Designing a minibinder for a DUF3617 protein

The starting design is a 63-residue, three-helix minibinder that lays its first helix across the strands of its target, a DUF3617 domain-containing protein from Ectothiorhodospira (possibly one domain of it).

Target: MQIFRPMAIAAFTLMMPLSSLADQPNLQPGEWEFTSISSTMGHEAPEEDAHTERGCITENDIAEGARFLIADQGCEITDMESTPANLAYSMICEEDGDVVEMRATFEFMSDSLTGRITSYLDTSIGKIPMHTEVKGQRLGECD

Starting design: MKKMNVIQRIIMKFIVNVKLTKKVFEKYGVNEEVKEITEDIYKYVSKLNDEELEELREKVKKL

Co-folded model of the target and the binder:
Amino acid sequence: MQIFRPMAIAAFTLMMPLSSLADQPNLQPGEWEFTSISSTMGHEAPEEDAHTERGCITENDIAEGARFLIADQGCEITDMESTPANLAYSMICEEDGDVVEMRATFEFMSDSLTGRITSYLDTSIGKIPMHTEVKGQRLGECD
Amino acid sequence: MKKMNVIQRIIMKFIVNVKLTKKVFEKYGVNEEVKEITEDIYKYVSKLNDEELEELREKVKKL
Repeated sequence: MQIFRPMAIAAFTLMMPLSSLADQPNLQPGEWEFTSISSTMGHEAPEEDAHTERGCITENDIAEGARFLIADQGCEITDMESTPANLAYSMICEEDGDVVEMRATFEFMSDSLTGRITSYLDTSIGKIPMHTEVKGQRLGECD
Repeated sequence: MKKMNVIQRIIMKFIVNVKLTKKVFEKYGVNEEVKEITEDIYKYVSKLNDEELEELREKVKKL
């Protein structure tokens, strides 16, 4: 006569309130500038190949928690770890026999962000890494 | 997802780049000449707006 399983029900109930608070990234809303650099074959890309974009991050964006940092259209999240300081997830996209497996990691520091997105391609010479490094900096208020 | 934020756009660009690079490696193999092609693909994709990126995604599905 073991009632070990009822504790799981109580834990499930408690998770609902925590997920709405614990999943928010530690970022300030505002106008942000993101710089990304991509490369293949494991080499660091030259700085002249960096791409910079600006965008407004709203309080509503941050309130979405981890979803704010996921573009999973047509893909399946296979694992995720989320705290206010970090997000890591893996994703599998399978479409018409093509499979993309990737992992994204982010660090949040209130007015800055770093991220790394990685995938490996199986080729005749082995696994070839592809990655994008992301750095973000808050500039101020949105227009 | 038409209304992507900047981070989601970066991730989508990465996915498209992986798919394109995979097609290029499958067709031409892996060598220094093909590496230059993949770098050109990166530069091209990095400049796309949301509409252009969505259009490219659809074309890549047909490859």

The binder's first helix presents Ile7, Ile11, Phe14 and Val18 to a largely nonpolar surface that includes the target's Phe34, Met102, Ile117 and Met130. Its second helix runs past the target's Ser38, Thr40 and His51, and its third reaches the target's Glu95. All structures and all shifts in binding described here come from computation, and none has been checked by experiment.

Each candidate edits the binder and is compared with the parent, the best design up to that point.

1. What happens when methionine 1 goes to phenylalanine and lysine 13 to leucine? Prediction: the candidate comes out behind. Position 1 has no lasting contact either way. Lys13 forms a salt bridge with the target's Glu53, whereas Leu13 only grazes the target's His51. Losing that charge pair is a plausible cost, though the edits are not tested separately.

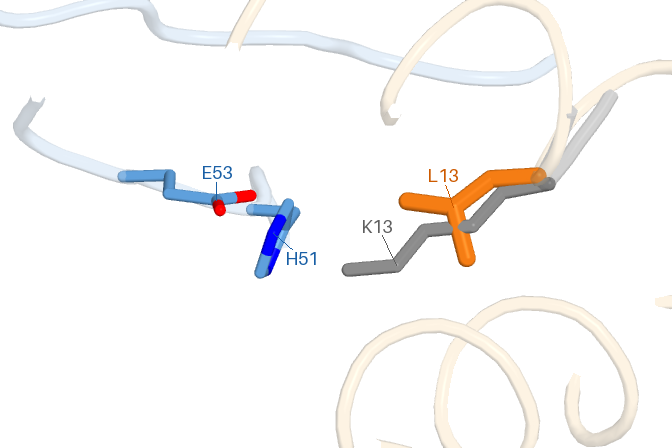
Lysine 13 to leucine near the target's His51 and Glu53, with the old side chain gray, the new one orange and target residues blue. Throughout, dashed lines are the polar contacts of just the one model drawn; the text goes by what most predictions agree on, which may be fewer bonds.

2. What about isoleucine 7 to valine with lysine 22 to arginine? Prediction: this pair comes out ahead and becomes the parent. Val7 keeps the target's Phe34, Leu69 and Phe106 but lets go of Phe68. Arg22 turns a marginal contact into a salt bridge with the target's Asp98, a hydrogen bond to the Val99 backbone and packing against Leu121, while the binder's Lys23 gives up Asp98. Either edit could account for the gain.

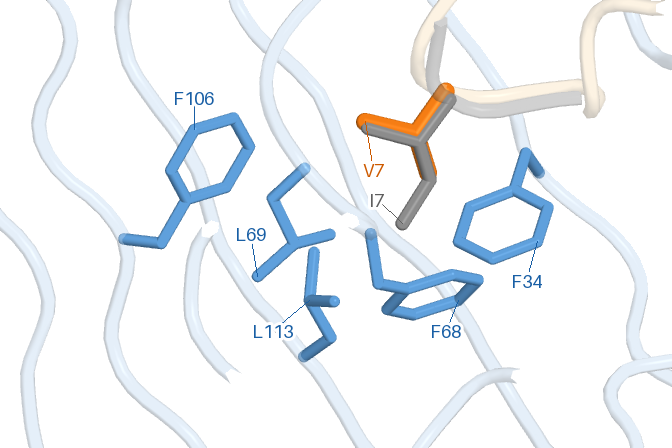
Isoleucine 7 to valine among the target's Phe34, Phe68, Leu69 and Phe106.

3. How does the design take lysine 13 to glutamate and phenylalanine 25 to alanine? Prediction: it falls behind the parent. Glu13 puts a negative charge beside the target's Glu53, replacing attraction with likely repulsion. Further along the first helix, Ala25 is too short to reach the target's Leu121 and Ile128 as the ring does. Both could contribute.

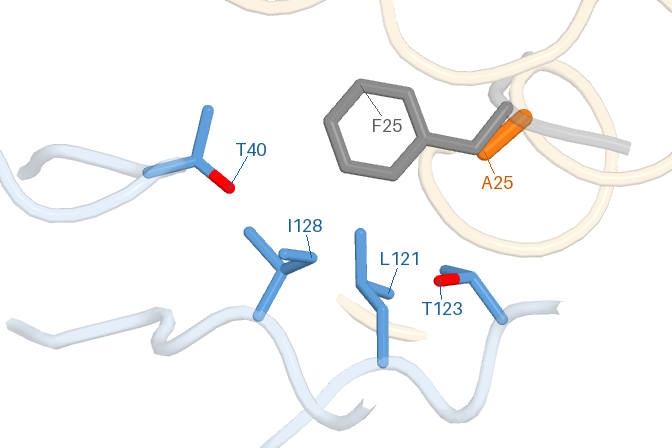
Phenylalanine 25 to alanine near the target's Leu121, Thr123 and Ile128.

4. Suppose asparagine 17 becomes histidine and lysine 61 becomes leucine? Prediction: the candidate comes out behind. His17 makes fuller contact with the target's Met130 than the asparagine does. In the third helix, Leu61 still touches the target's Glu95 but cannot form a salt bridge, so the lost charge may outweigh the added packing.

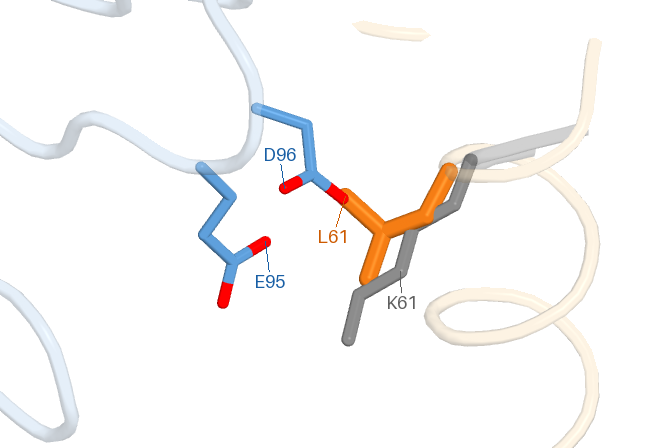
Lysine 61 to leucine beside the target's Glu95 and Asp96.

5. Where do isoleucine 11 to valine and serine 46 to alanine lead? Prediction: the candidate moves ahead, and both edits join the parent. Val11 still meets the target's Ala71 and Met102. Ala46 retains its contact with the target's His51, including a hydrogen bond that uses the backbone and needs no serine hydroxyl. With the same partners before and after, the contacts do not explain the gain.

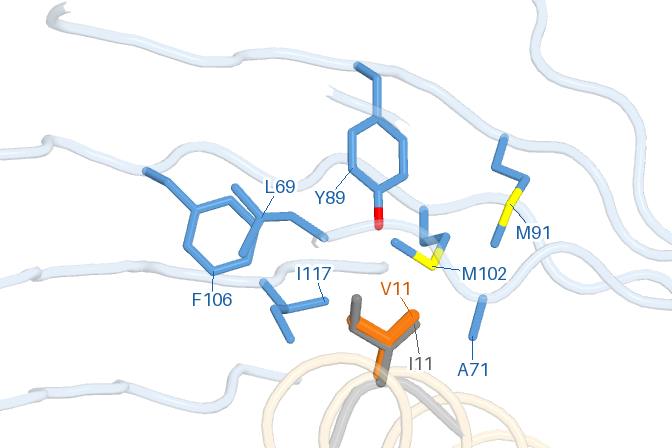
Isoleucine 11 to valine near the target's Ala71, Met91 and Met102.

6. What follows from lysine 2 to proline and asparagine 5 to threonine? Prediction: the candidate draws level, so the parent stays. Pro2 drops a salt bridge to the target's Glu64. Thr5, in the same opening loop, preserves both the packing against the target's Phe68 and the hydrogen bond to its backbone. The terminal charge pair appears dispensable.

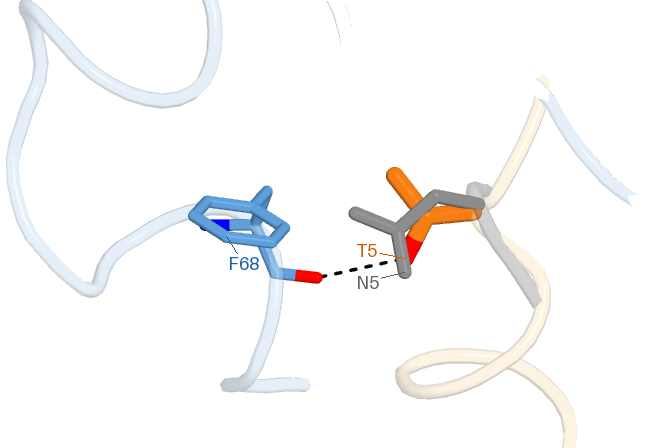
Asparagine 5 to threonine beside the target's Phe68.

7. And lysine 13 to asparagine with valine 30 to methionine? Prediction: this one comes out far behind. Lys13 only brushes the target's Glu53 in this parent, and Asn13 has no steady partner. In the loop after the first helix, Met30 keeps the target's Ile125 but trades Met41 and Thr123 for Ile128. The binder's Lys35 also loses the target's His43. A longer side chain may unsettle this corner.

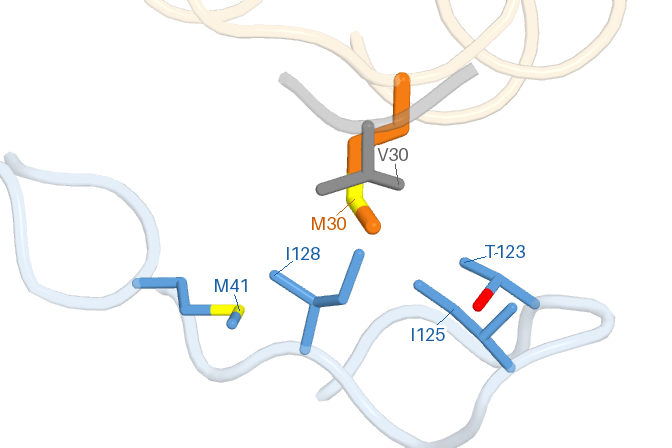
Valine 30 to methionine among the target's Met41, Thr123, Ile125 and Ile128.

8. What if asparagine 5 goes to methionine and arginine 22 returns to lysine? Prediction: the two designs are about even, and the parent is kept. Met5 exchanges its hydrogen bond to the target's Phe68 for contact with Ile57, while still resting against Phe68. Lys22 now reproduces the arginine's contacts with the target's Asp98, Val99 and Leu121, suggesting that either long, positive side chain serves.

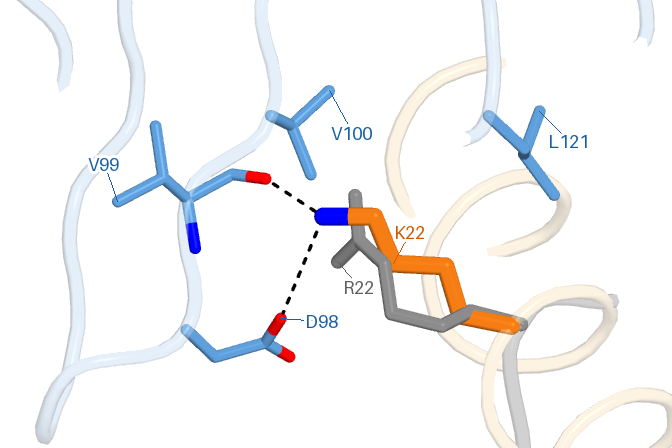
Arginine 22 to lysine near the target's Asp98, Val99 and Leu121.

9. How do lysine 19 to tyrosine and arginine 57 to tyrosine fare? Prediction: they leave the candidate level, and neither is kept. Both positions lose salt bridges to the target's Glu95, and position 57 loses a hydrogen bond to the Gln73 backbone. Tyr19 still lies against the target's Val100 and Tyr57 against Gln73, so ring packing may compensate.

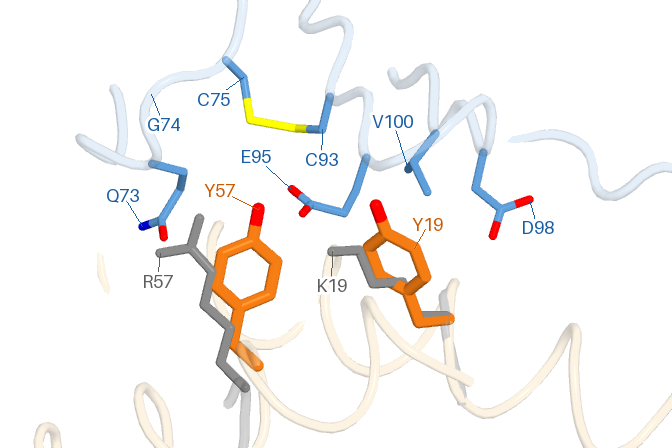
Lysine 19 to tyrosine and arginine 57 to tyrosine near the target's Gln73, Glu95 and Val100.

10. What comes of isoleucine 15 to valine and alanine 46 to histidine? Prediction: the candidate drops far behind. Val15 holds the target's Cys93 but loses Met102. His46 keeps the target's His51 and adds a hydrogen bond to Ser38, yet that is not enough. Its ring may be too bulky where the second helix approaches the target.

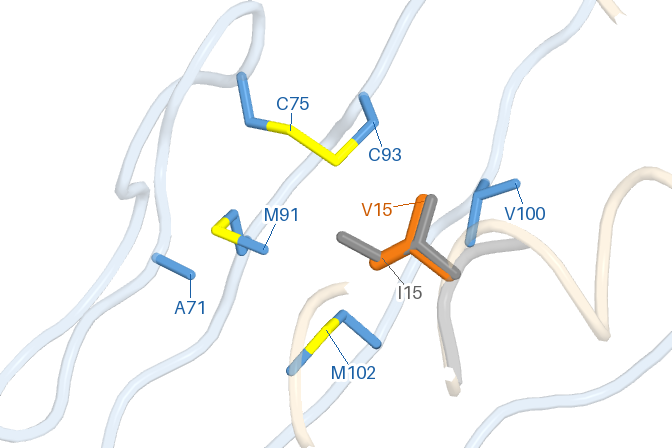
Isoleucine 15 to valine near the target's Cys93, Val100 and Met102.

11. What if isoleucine 15 to valine is paired with threonine 21 to valine? Prediction: the result is roughly a tie, and the parent stands. Val15 touches the target's Cys93 and Val100 in place of Cys93 and Met102. Val21, shaped much like threonine, keeps the target's Leu121 and Met130. Since Val15 is tolerated here, His46 is the likelier cause of the previous candidate's drop.

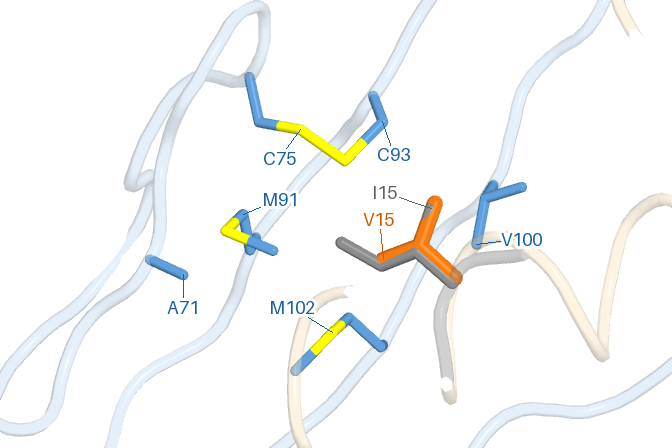
Isoleucine 15 to valine, with the target's Met91, Cys93, Val100 and Met102.

12. How about methionine 12 to isoleucine and threonine 38 to alanine? Prediction: the candidate lands far behind. Ile12 firms up a faint contact with the target's Ala71, Ala38 loses a faint one with Thr40, and the binder's Tyr42 leaves the target's Met130. These modest changes do not readily explain so large a drop.

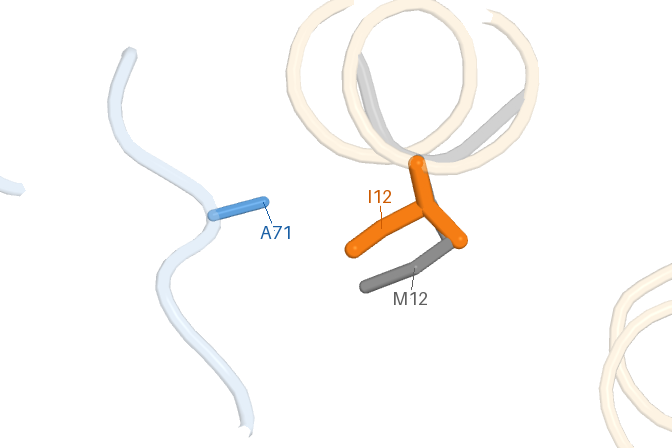
Methionine 12 to isoleucine beside the target's Ala71.

13. What do threonine 21 to lysine and lysine 43 to arginine do? Prediction: they put the candidate far behind. Arg43 preserves the salt bridge to the target's Asp49. Lys21 keeps the target's Met130 and finds a hydrogen bond to Thr40, but loses Leu121. As valine is tolerated at 21, the likely trouble is a long, charged side chain in a nonpolar patch.

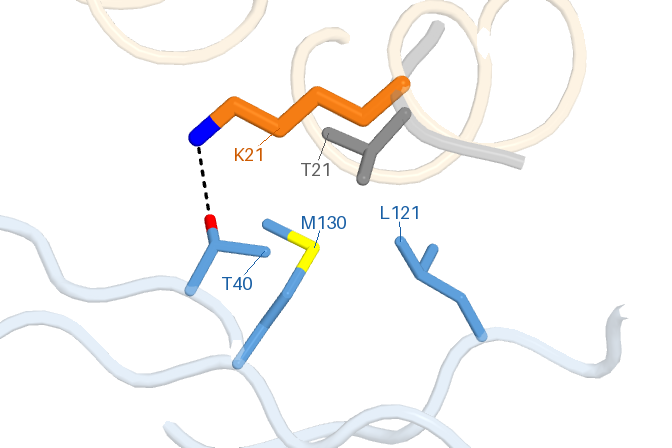
Threonine 21 to lysine among the target's Thr40, Leu121 and Met130.

14. Suppose arginine 9 becomes glutamate and alanine 46 becomes valine? Prediction: this pair also comes out far behind. Glu9 replaces a salt bridge to the target's Glu53 with a close approach of like charges. Val46 keeps the target's His51, but the binder's nearby Tyr42 loses the target's Ser39 and Met130. Repulsion and crowding are both plausible.

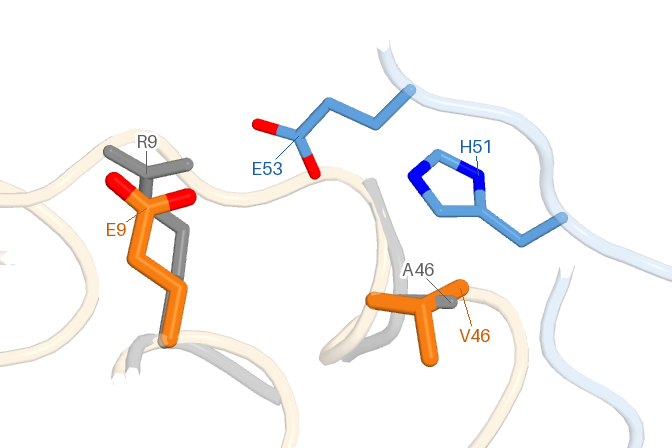
Alanine 46 to valine and arginine 9 to glutamate near the target's His51 and Glu53.

15. Where do phenylalanine 25 to leucine and arginine 57 to isoleucine leave things? Prediction: the candidate trails by a wide margin. Leu25 only skims the target's Met41, Leu121 and Ile128, where the ring sits firmly. Ile57 loses the target's Gln73 and Glu95 and, unlike tyrosine, offers no packing in return. Both sites seem to need more reach.

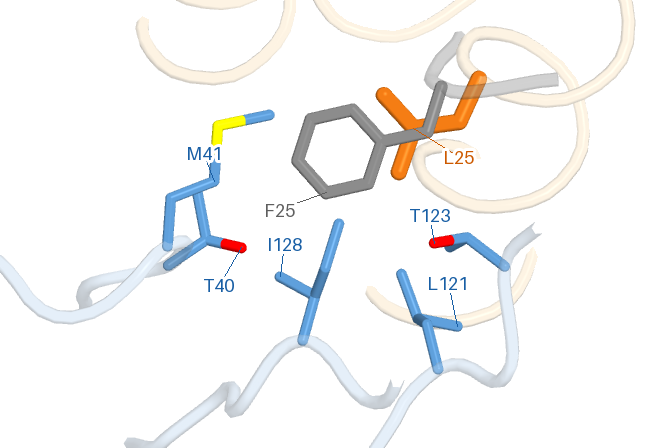
Phenylalanine 25 to leucine near the target's Met41, Leu121 and Ile128.

16. What happens with phenylalanine 14 to glutamate and lysine 35 to proline? Prediction: the candidate falls far behind. Glu14 keeps the target's Met102 and Ile117 and hydrogen-bonds to Thr132, but gives up Thr118, Ser119, Met130 and His131. Burying a charge there is probably costly. Pro35 loses the target's Met41 and the hydrogen bond to His43, and may also distort the second helix.

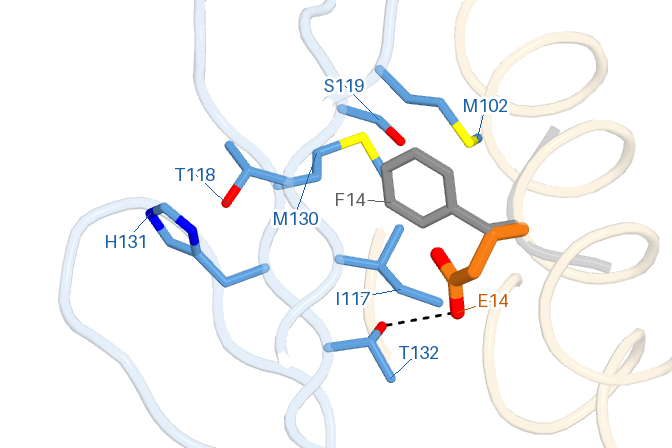
Phenylalanine 14 to glutamate among the target's Met102, Ile117, Met130 and Thr132.

17. And isoleucine 10 to leucine with asparagine 17 to serine? Prediction: the candidate comes out behind. Leu10 shifts from the target's Ser36 and Val134 to Phe34, while Ser17 remains at the fringe of the target's Met130. Isoleucine's branching may fit these strands better, although the serine's share is unknown.

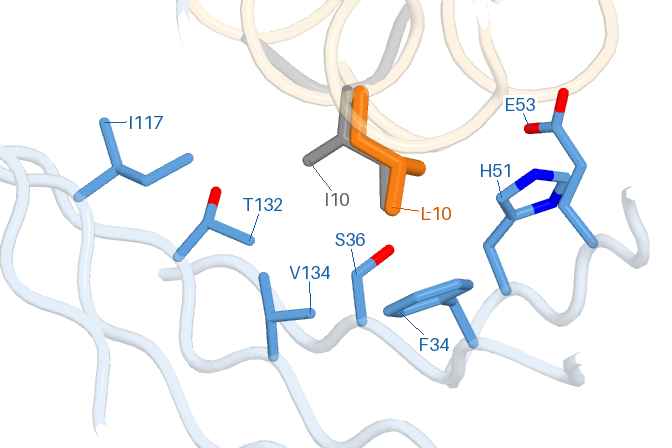
Isoleucine 10 to leucine near the target's Phe34, Ser36 and Val134.

18. What results from isoleucine 15 to alanine and lysine 19 to glycine? Prediction: the design ends up behind its parent. Ala15 retains the target's Met102 but no longer reaches Cys93. Gly19 abandons the target's Glu95, Asp98 and Val100, and glycine tends to weaken helices. Valine and tyrosine are tolerated at these respective positions, so this pair probably removes too much bulk.

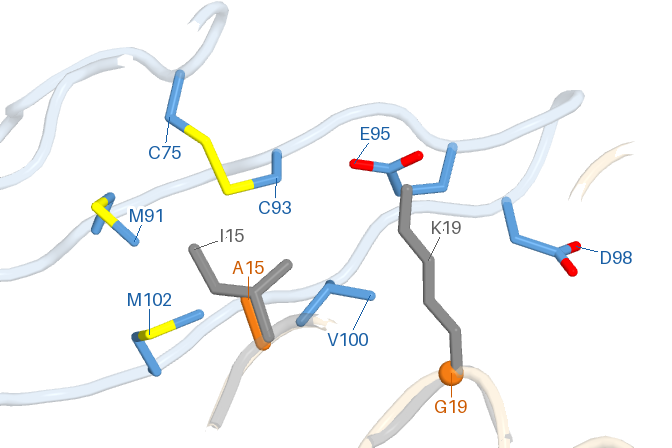
Isoleucine 15 to alanine and lysine 19 to glycine near the target's Cys93, Glu95, Val100 and Met102.

19. How do phenylalanine 14 to valine and valine 30 to asparagine compare? Prediction: they come out far behind. Val14 touches only the target's Ile117 and Thr132, leaving much of the ring's footprint uncovered, which suggests that being nonpolar is not enough here. Asn30 loses the target's Thr123 and sets a polar amide against Met41 and Ile125, so it may share the cost.

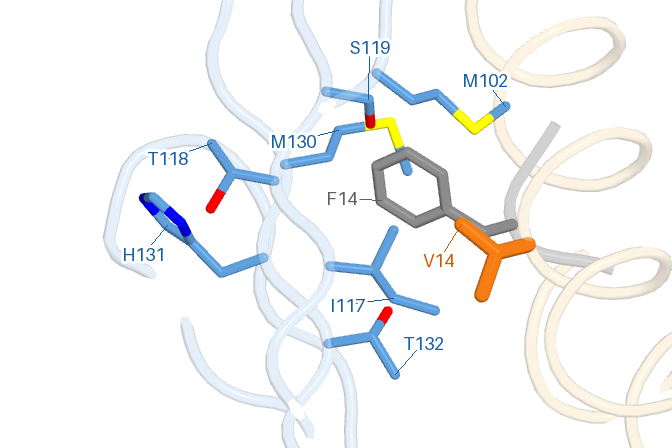
Phenylalanine 14 to valine among the target's Met102, Ile117, Met130 and Thr132.

The best design overall is candidate 5, which comes out ahead of the start in the prediction and has a confidently modelled interface. It carries isoleucine 7 to valine, isoleucine 11 to valine, lysine 22 to arginine and serine 46 to alanine.

Final design: MKKMNVVQRIVMKFIVNVKLTRKVFEKYGVNEEVKEITEDIYKYVAKLNDEELEELREKVKKL

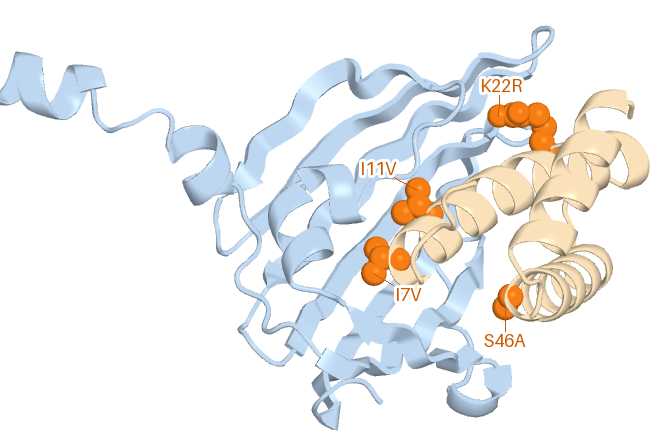
The final complex, with the target pale blue, the binder pale orange and side chains that differ from the start as orange spheres.

What does this target want from a binder? Because the edits come in pairs, any lesson about one position is an inference. The predictions favor a nonpolar face on the first helix, with large rings at 14 and 25: Phe14 over the target's Met102, Ile117 and Met130, and Phe25 against Met41, Leu121 and Ile128. Around these they favor compact, branched side chains: valine at 7, 11 and loop position 30, isoleucine at 10, isoleucine or valine at 15, and threonine or valine at 21. Position 46 does best with a small alanine beside the target's His51.

At the rim, the predictions favor positive residues facing the target's acids: Arg9 and Lys13 near Glu53, arginine or lysine at 22 near Asp98, lysine at 43 near Asp49, and Lys61 near Glu95. Positions 19 and 57 tolerate tyrosines together, and the opening loop is forgiving. They argue against acids near the target's Glu53, charges at 14 or 21, smaller side chains at 14 or 25, added bulk at 46, and glycine or proline in the contacting helices. Changing Met12 and Thr38 together is also disfavored, despite their slight contact with the target.